Designing a minibinder against 5-hydroxyisourate hydrolase

The surface that the binder covers on this eukaryotic 5-hydroxyisourate hydrolase is a patch of strands bearing leucines, serines and glycines. It is bordered by a short loop of leucine and glycine and by the C-terminal tail of the chain. The binder is a helical protein of 87 residues. All structures here, and all effects on binding, come from a model that predicts structures, and none from an experiment.

Target sequence: MVRITSHVLDLGLGRPASGVPVRLERKAGNGWEPVGADGLTTDGDGRVPDLTAGQVGGGDAVGAFRLTFATGGYLAEQHHQTEPFYPEVVITFSVGRQQADQHFHIPLLLSPYGYSSYRGS

Starting binder: SLREAAKAKKEEMIKRVEDEVAKVNAKLESPAKKEQLQRMLKLFKKIAQEVFDGIPPAEAPAIFELVANFTIQDLRALLAQDIRERQ

A model of the two together, with the target as the first chain:
Amino acid sequence: MVRITSHVLDLGLGRPASGVPVRLERKAGNGWEPVGADGLTTDGDGRVPDLTAGQVGGGDAVGAFRLTFATGGYLAEQHHQTEPFYPEVVITFSVGRQQADQHFHIPLLLSPYGYSSYRGS
Amino acid sequence: SLREAAKAKKEEMIKRVEDEVAKVNAKLESPAKKEQLQRMLKLFKKIAQEVFDGIPPAEAPAIFELVANFTIQDLRALLAQDIRERQ
């Protein structure tokens, strides 16, 4: 089973970013299908649990995935952006056949007008 | 070793961010923004330690530099905001 977790950190305020909705999708054909947990938001430490909810294994664990962070509400509230510059942020990554049982920790470092992501652990 | 080089780079980037924090702190007038500045530094150090502990030593130096550069941009943006609010 592949495991996919995230952590949203607000660099501009020096705090975790709490209350950010996060969803996981898997590439299927020419589109994207939701997989794993539904309705997850970042907790008080800016974290979400394993977004796959233990439901993604075998051949379904191999291929392209994307995380979508619904950052607009957070930026509107915490950075007072009437029209948030990042209504959402999308991070696409791939899982190889030999990585299908690995943990992918993918943090989002968020500022009002910039972001970074990398594979953590 | 690669791990020693990664640790040295982490310490270099912490020093660089601390130097910028000191420059910005000396120019800030808002006490609330001075507090925000210290939280930004603390968060940077936390991220740097997590990168050092969890990312392969060959890859960590580039990430230290990326996060440091991003943090410094945000420190400077905080100062610019402070100056605008004095108007």

At the start, binder helix 2 lies along the target from Leu9 to Arg15, while helix 3 reaches the target strands around Leu109 and Ser116. The loop between these helices meets the target's tail. Each round mutates the incumbent, meaning the best design so far, and is judged against it.

Round 1. Binder leucine 43 changes to aspartate and valine 51 to methionine, both in helix 2. Leu43 rests against target Leu9, Leu11 and Gly14, while Val51 only grazes target Tyr118. The variant is a far poorer predicted binder, and the starting design remains the incumbent. The model finds no reliable placement for the variant, so there are no new contacts to read. A charge pressed against leucines is a likely cause, though this round cannot separate the mutations.

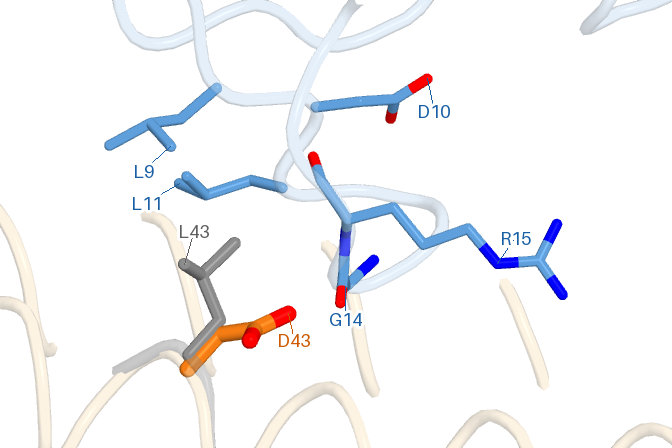
Leucine 43 to aspartate, overlaid on the earlier design's pose, with the old side chain gray, the new one orange, and target Leu9, Leu11 and Gly14 among the residues in blue. These views use one predicted model apiece and draw its polar contacts as dashes; the description keeps to bonds found in a majority of the models.

Round 2. The mutations are glutamine 36 to asparagine in helix 2 and isoleucine 55 to aspartate in the loop. Gln36 hydrogen-bonds to the backbone of target Gly12 and touches Leu13; Ile55 lies against target Tyr118 and Gly120. The result is a poorer predicted binder and is set aside. Asn36 keeps the glutamine's contacts, but Asp55 makes no lasting contact. Binder Phe70 also loses target Leu11, Leu109 and Ser111, although binder Ile47 gains Leu109. The loop mutation is the likelier culprit, since it gives up nonpolar contact with the tail.

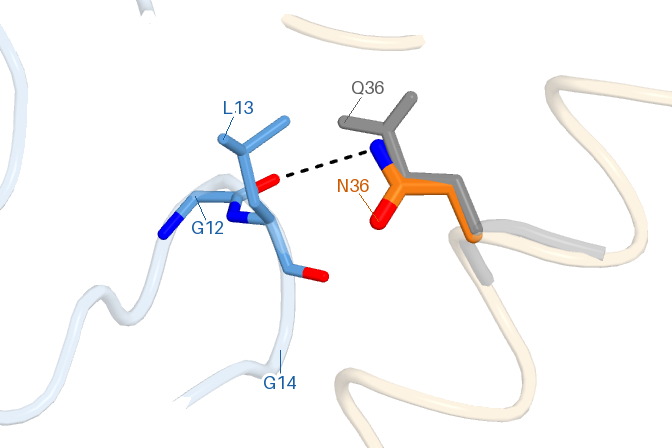
Glutamine 36 to asparagine, beside target Gly12, Leu13 and Gly14.

Round 3. This round takes methionine 40 to tyrosine and isoleucine 55 to leucine. Met40, in helix 2, sits against target Gly12, and Ile55 against target Tyr118 and Gly120. Together they give a far poorer predicted binder, and neither is kept. No dependable complex emerges. Packing against glycine means approaching the backbone closely, so a rigid ring may not fit where flexible methionine does, but the loop mutation could also contribute.

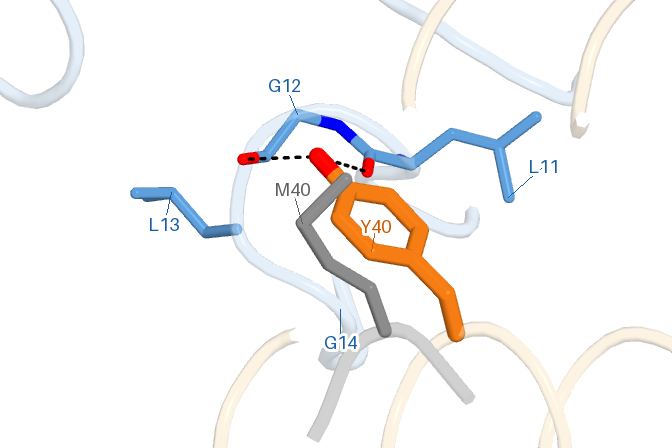
Methionine 40 to tyrosine, with the target stretch from Leu11 to Gly14.

Round 4. In helix 3, aspartate 74 changes to histidine. Asp74 touches target Gly12 and hydrogen-bonds both to its backbone and to target Ser111. This is a poorer predicted binder, so the incumbent stands. His74 bonds to and rests on Ser111 but leaves Gly12. Elsewhere, binder Glu50 gains a salt bridge to target Arg47, and binder Phe70 loses Ser111. The polar ring may suit this spot less well, though these mixed changes give no clear explanation.

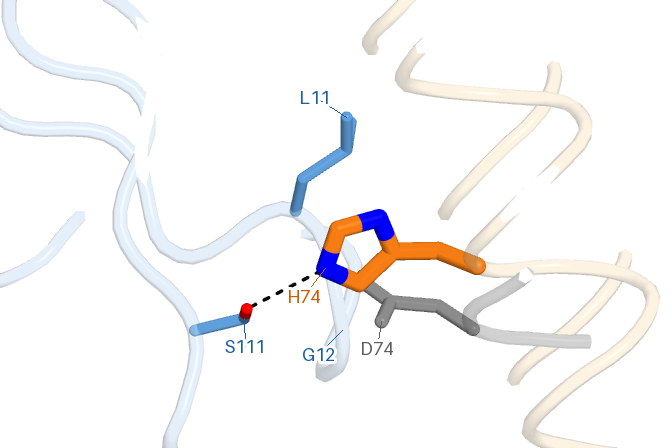
Aspartate 74 to histidine, near target Leu11, Gly12 and Ser111.

Round 5. Lysine 7 changes to glutamate in binder helix 1, and phenylalanine 64 to leucine in helix 3. Neither original residue is in regular contact with the target. As a predicted binder the variant is about level with the incumbent, which stays. The new side chains also make no lasting contact, which probably explains the result. Binder Asp74 loses its hold on target Gly12 at no evident cost, suggesting that this interaction is dispensable.

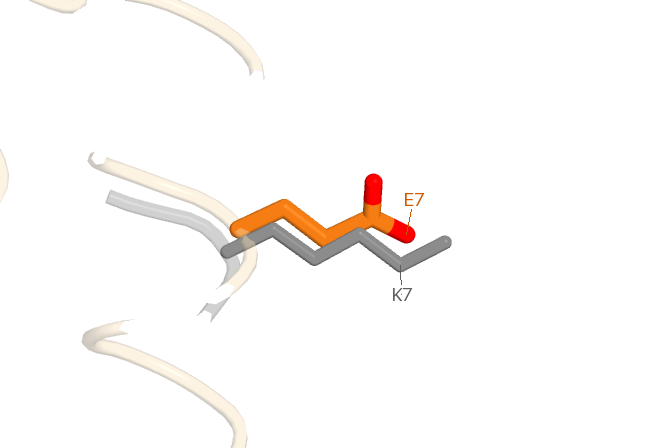
Lysine 7 to glutamate, with no target residue near enough to draw.

Round 6. The mutations are glutamine 36 to serine and valine 67 to leucine. Gln36 engages target Gly12 and Leu13, and Val67, in helix 3, meets target Leu109. A far poorer predicted binder results, and it is discarded. Its position on the target is uncertain. Serine may be too short to reach the loop backbone, or leucine may crowd Leu109; either or both could be responsible.

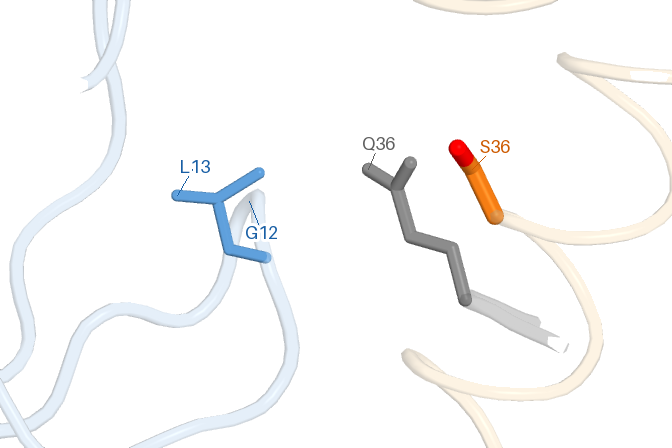
Glutamine 36 to serine, next to target Gly12 and Leu13.

Round 7. Binder lysine 10, a helix 1 residue with no persistent target contact, changes to methionine. The variant is neither a better nor a poorer predicted binder to any clear degree, and it is not carried forward. Met10 likewise stays out of the interface, so removing this charge presumably alters little that the target encounters.

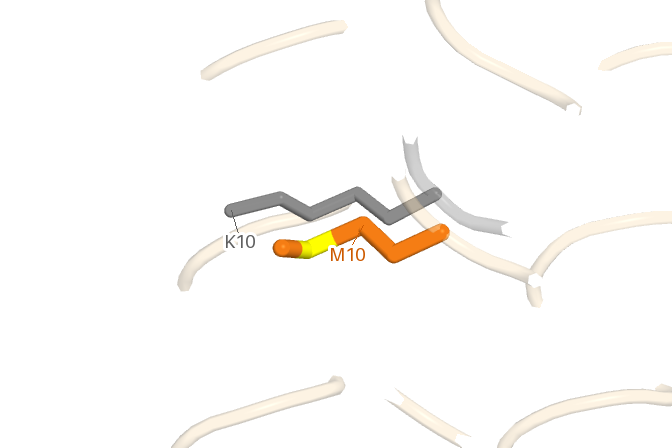
Lysine 10 to methionine, with no target residue within drawing range.

Round 8. Arginine 39 changes to methionine and phenylalanine 70 to tyrosine. Arg39, in helix 2, hydrogen-bonds to the backbone of target Leu13 and touches Gly14, but lies near the similarly charged target Arg15. Phe70, in helix 3, spreads over target Leu11, Leu109, Ser111, Gly114, Tyr115 and Ser116. The pair makes a roughly equivalent predicted binder, and the incumbent is retained. Met39 only brushes Leu13 and Gly14, Tyr70 keeps just Gly114, and binder Ile47 gains target Leu109. The contacts alone would suggest a decline. Relief of charge repulsion may offset the losses, but neither mutation is tested alone.

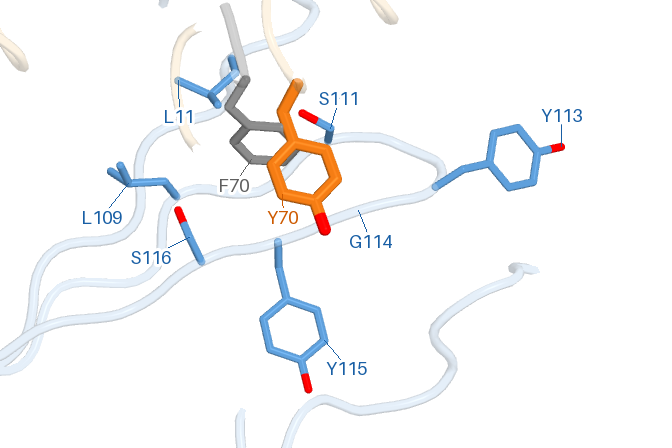
Phenylalanine 70 to tyrosine, among target Leu11, Leu109, Ser111 and Gly114.

Round 9. Leucine 43 and leucine 66 each change to valine. Leu43 covers target Leu9, Leu11 and Gly14, and Leu66, in helix 3, touches target Ser116. This variant is a far poorer predicted binder and is dropped. The model cannot settle on a bound arrangement. Valine is nonpolar but shorter than leucine and less favorable in a helix, so lost reach or weakened helices could be at fault.

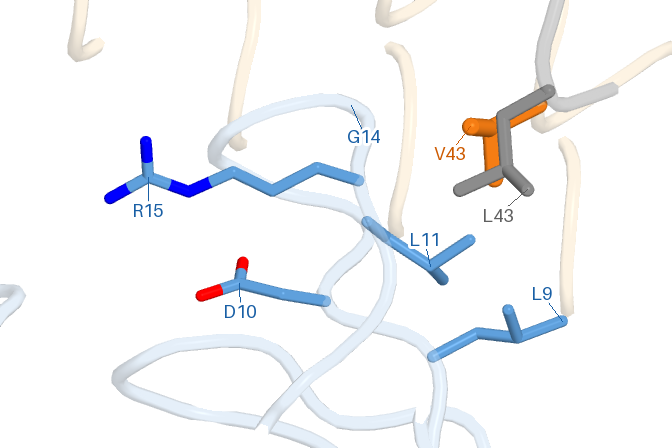
Leucine 43 to valine, facing target Leu9, Leu11 and Gly14.

Round 10. Methionine 40, which lies against target Gly12, changes to tyrosine with no accompanying mutation. The outcome is a far poorer predicted binder, and methionine stays. As in round 3, no trustworthy complex appears. Tyrosine is therefore sufficient for the loss without the loop mutation, consistent with there being little room against the target backbone.

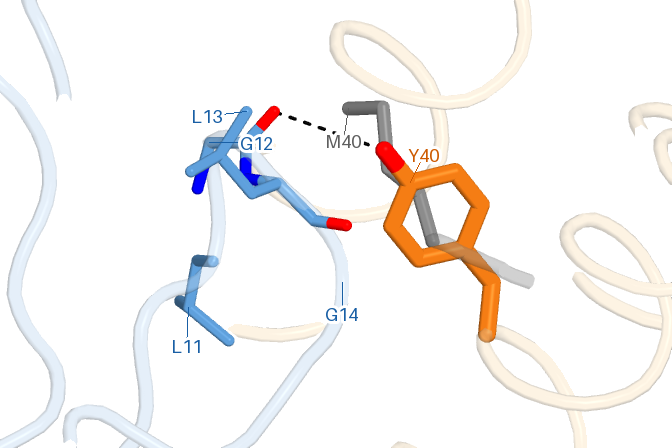
Methionine 40 to tyrosine, beside target Leu11, Gly12, Leu13 and Gly14.

Round 11. Leucine 43 changes to aspartate alone, at its site against target Leu9, Leu11 and Gly14. This too is a far poorer predicted binder and is not kept. It has no reliable placement, so the result of round 1 does not require Met51. Aspartate probably removes nonpolar packing and must also shed water to approach the leucines.

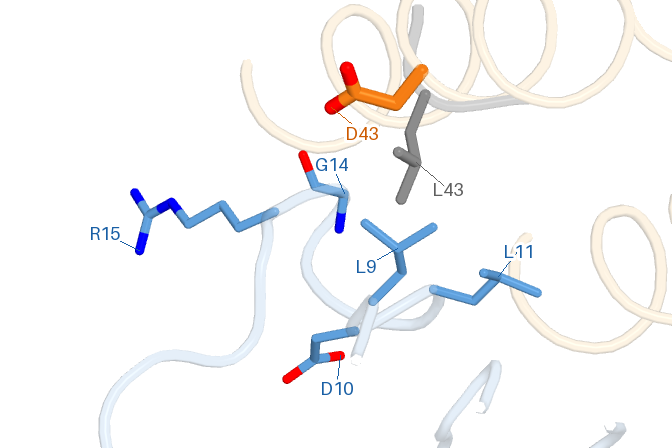
Leucine 43 to aspartate, superimposed on the earlier pose near target Leu9, Leu11 and Gly14.

Round 12. The mutation is phenylalanine 70 to tryptophan. The original ring spans target Leu11, Leu109, Ser111 and Gly114 through Ser116. Tryptophan makes a far poorer predicted binder, leaving the incumbent in place. The model gives no credible docking. Since tyrosine is tolerated in round 8, at least alongside Met39, the likely problem is the breadth of the fused rings.

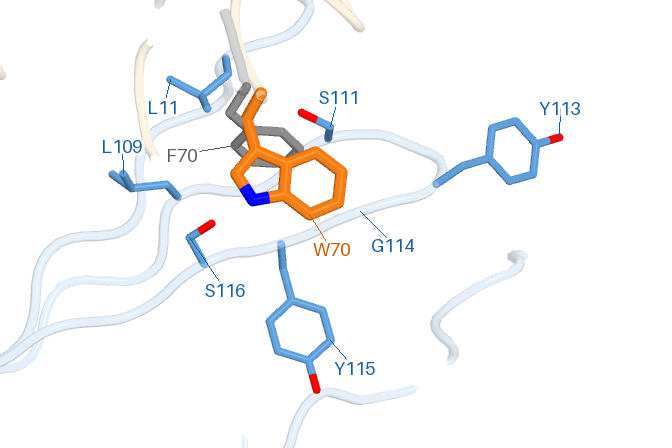
Phenylalanine 70 to tryptophan, with target Leu11, Leu109, Ser111 and Tyr113 through Ser116.

Round 13. Glutamine 36 changes to tyrosine and leucine 43 to tryptophan. The former contacts target Gly12 and Leu13, the latter target Leu9, Leu11 and Gly14. The design is a far poorer predicted binder and is rejected. With no well-defined complex to inspect, we can only infer that one or both large rings hold helix 2 away from the target.

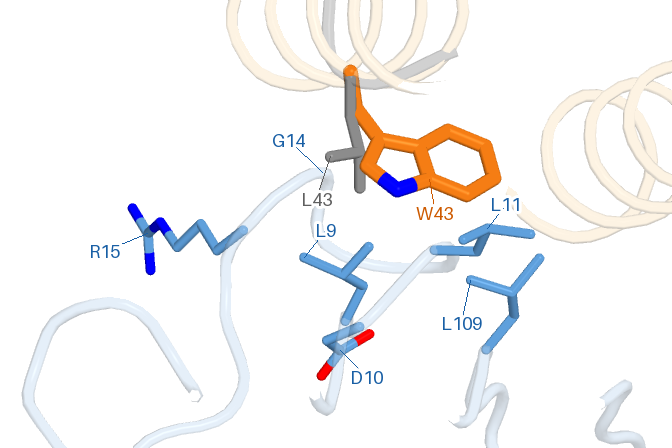
Leucine 43 to tryptophan, placed on the earlier pose by target Leu9, Leu11, Gly14 and Leu109.

Round 14. Leucine 43 changes to arginine and glycine 54 to alanine. Leu43 sits on the patch around target Leu9 and Leu11, while Gly54, at the end of helix 2, skims target Ser121. The pair yields a far poorer predicted binder, and the incumbent holds. Again the binder cannot be placed with confidence. Arginine plausibly suits the leucine patch no better than aspartate does, although losing glycine could also strain the turn out of the helix.

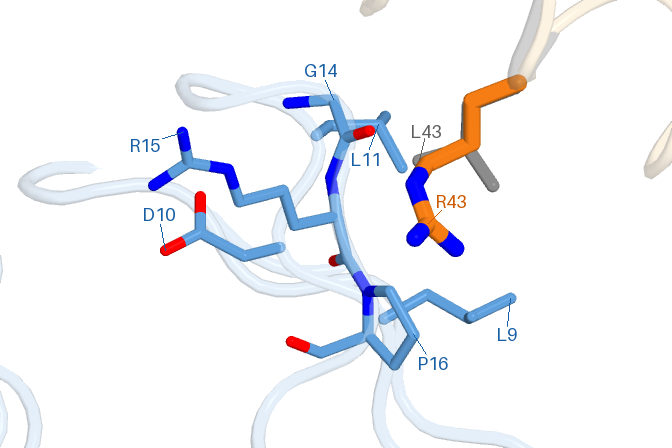
Leucine 43 to arginine, overlaid on the earlier pose with target Leu9, Leu11, Gly14 and Arg15.

Round 15. Aspartate 74, which hydrogen-bonds to target Ser111 and the Gly12 backbone, changes to leucine. The variant is a far better predicted binder and becomes the incumbent. Leu74 gives up those bonds and nestles against target Leu11 and Ser111. Binder Leu43 gains contact with target Arg15, binder Glu50 forms a salt bridge with target Arg47, and binder Phe70 loses Ser111. That salt bridge also appears with histidine in round 4, so it is unlikely to explain the gain alone. More probably, leucine extends the nonpolar cover over Leu11 and avoids the cost of partly burying a polar group.

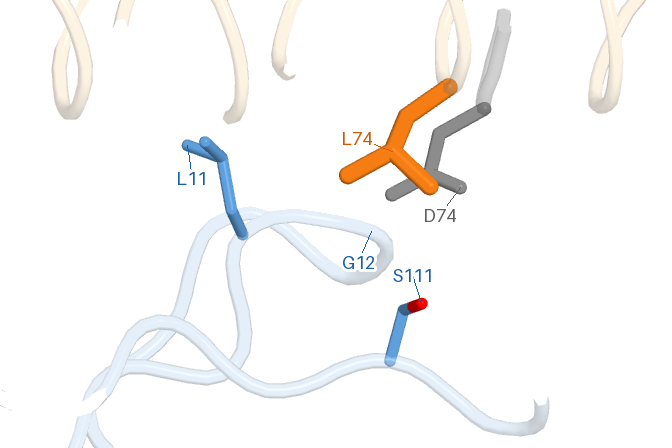
Aspartate 74 to leucine, near target Leu11, Gly12 and Ser111.

Round 16. With Leu74 in place, phenylalanine 52 changes to tyrosine and isoleucine 55 to asparagine. Phe52, in helix 2, has no regular target contact, and Ile55 now touches only target Gly120. This is a better predicted binder, and both mutations enter the incumbent. Tyr52 remains out of contact, while Asn55 keeps Gly120 and adds a hydrogen bond to the backbone of target Arg119. Its neutral amide can both donate and accept hydrogen bonds, which may suit the tail better than the aspartate of round 2. A contribution from Tyr52 cannot be excluded.

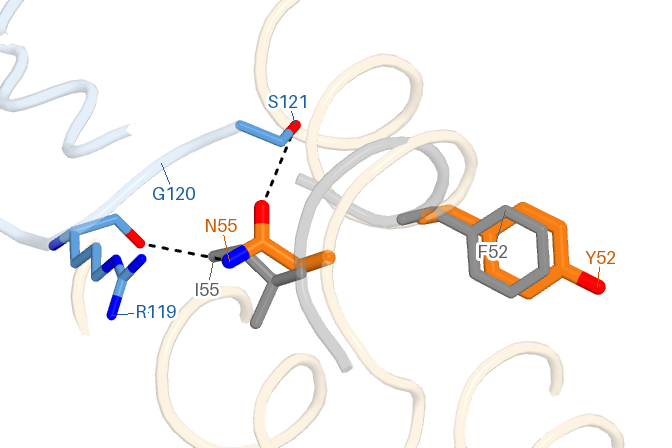
Isoleucine 55 to asparagine and phenylalanine 52 to tyrosine, with target Arg119, Gly120 and Ser121.

Round 17. Leucine 43, now against target Leu9, Leu11, Gly14 and Arg15, changes to phenylalanine. The result is a far poorer predicted binder, and leucine is retained. Phe43 keeps those partners and adds target Pro16, while binder Ile47 gains target Leu11 and binder Asn55 touches and hydrogen-bonds to target Ser121. However, binder Gln36 loses target Leu13, and binder Arg39 loses both its bond to the Leu13 backbone and its contact with Gly14. The ring may lever this part of helix 2 off the target loop, a loss that the added contacts apparently do not repay.

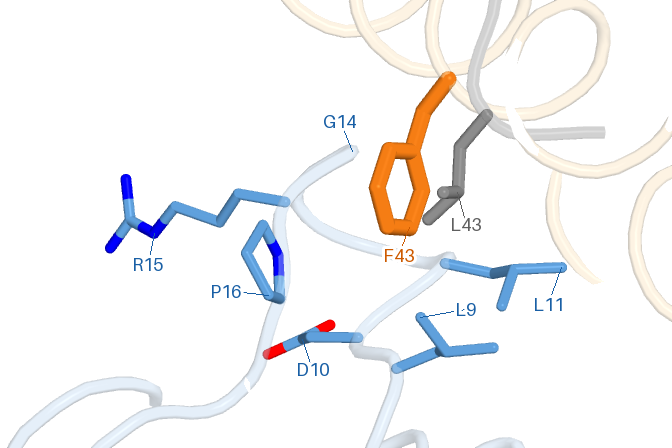
Leucine 43 to phenylalanine, facing target Leu9, Leu11, Gly14, Arg15 and Pro16.

The best design overall comes from round 16 and carries phenylalanine 52 to tyrosine, isoleucine 55 to asparagine and aspartate 74 to leucine. It is a far better predicted binder than the starting design, and its interface is modelled with confidence.

Final binder: SLREAAKAKKEEMIKRVEDEVAKVNAKLESPAKKEQLQRMLKLFKKIAQEVYDGNPPAEAPAIFELVANFTIQLLRALLAQDIRERQ

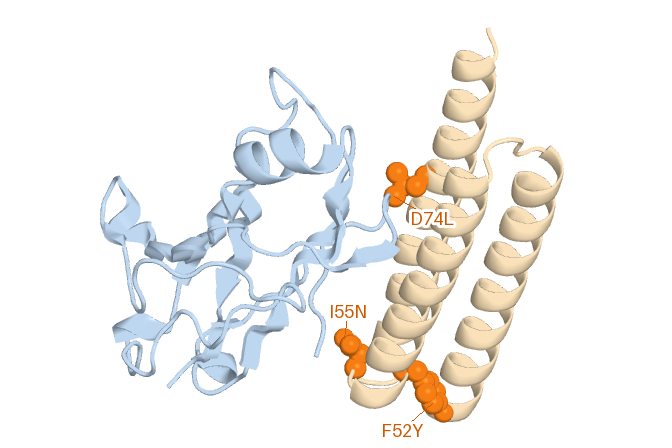
The whole final complex, with the target pale blue, the binder pale orange and the side chains that differ from the start as orange spheres.

The predictions favor a closely fitted nonpolar center over target Leu9, Leu11 and Leu109, supplied by binder Leu43, Ile47, Val67, Phe70 and Leu74. Position 74 gives the clearest lesson: leucine is preferred to aspartate or histidine, even though both of those make hydrogen bonds. Position 43 also favors leucine. Every variant that replaces it fares far worse, although only aspartate and phenylalanine are tested alone.

Around that center, the favored design uses polar side chains to reach target backbone: binder Gln36 to Gly12, Arg39 to Leu13 and Asn55 to Arg119. Their individual worth is less certain, because they change only alongside other mutations. Binder Met40 lies against target Gly12, Ile63 covers target Tyr118, and Glu50 pairs with target Arg47. The predictions argue against charge on the leucine patch and against extra bulk where the fit appears close, notably tyrosine at binder position 40, phenylalanine at 43 and tryptophan at 70.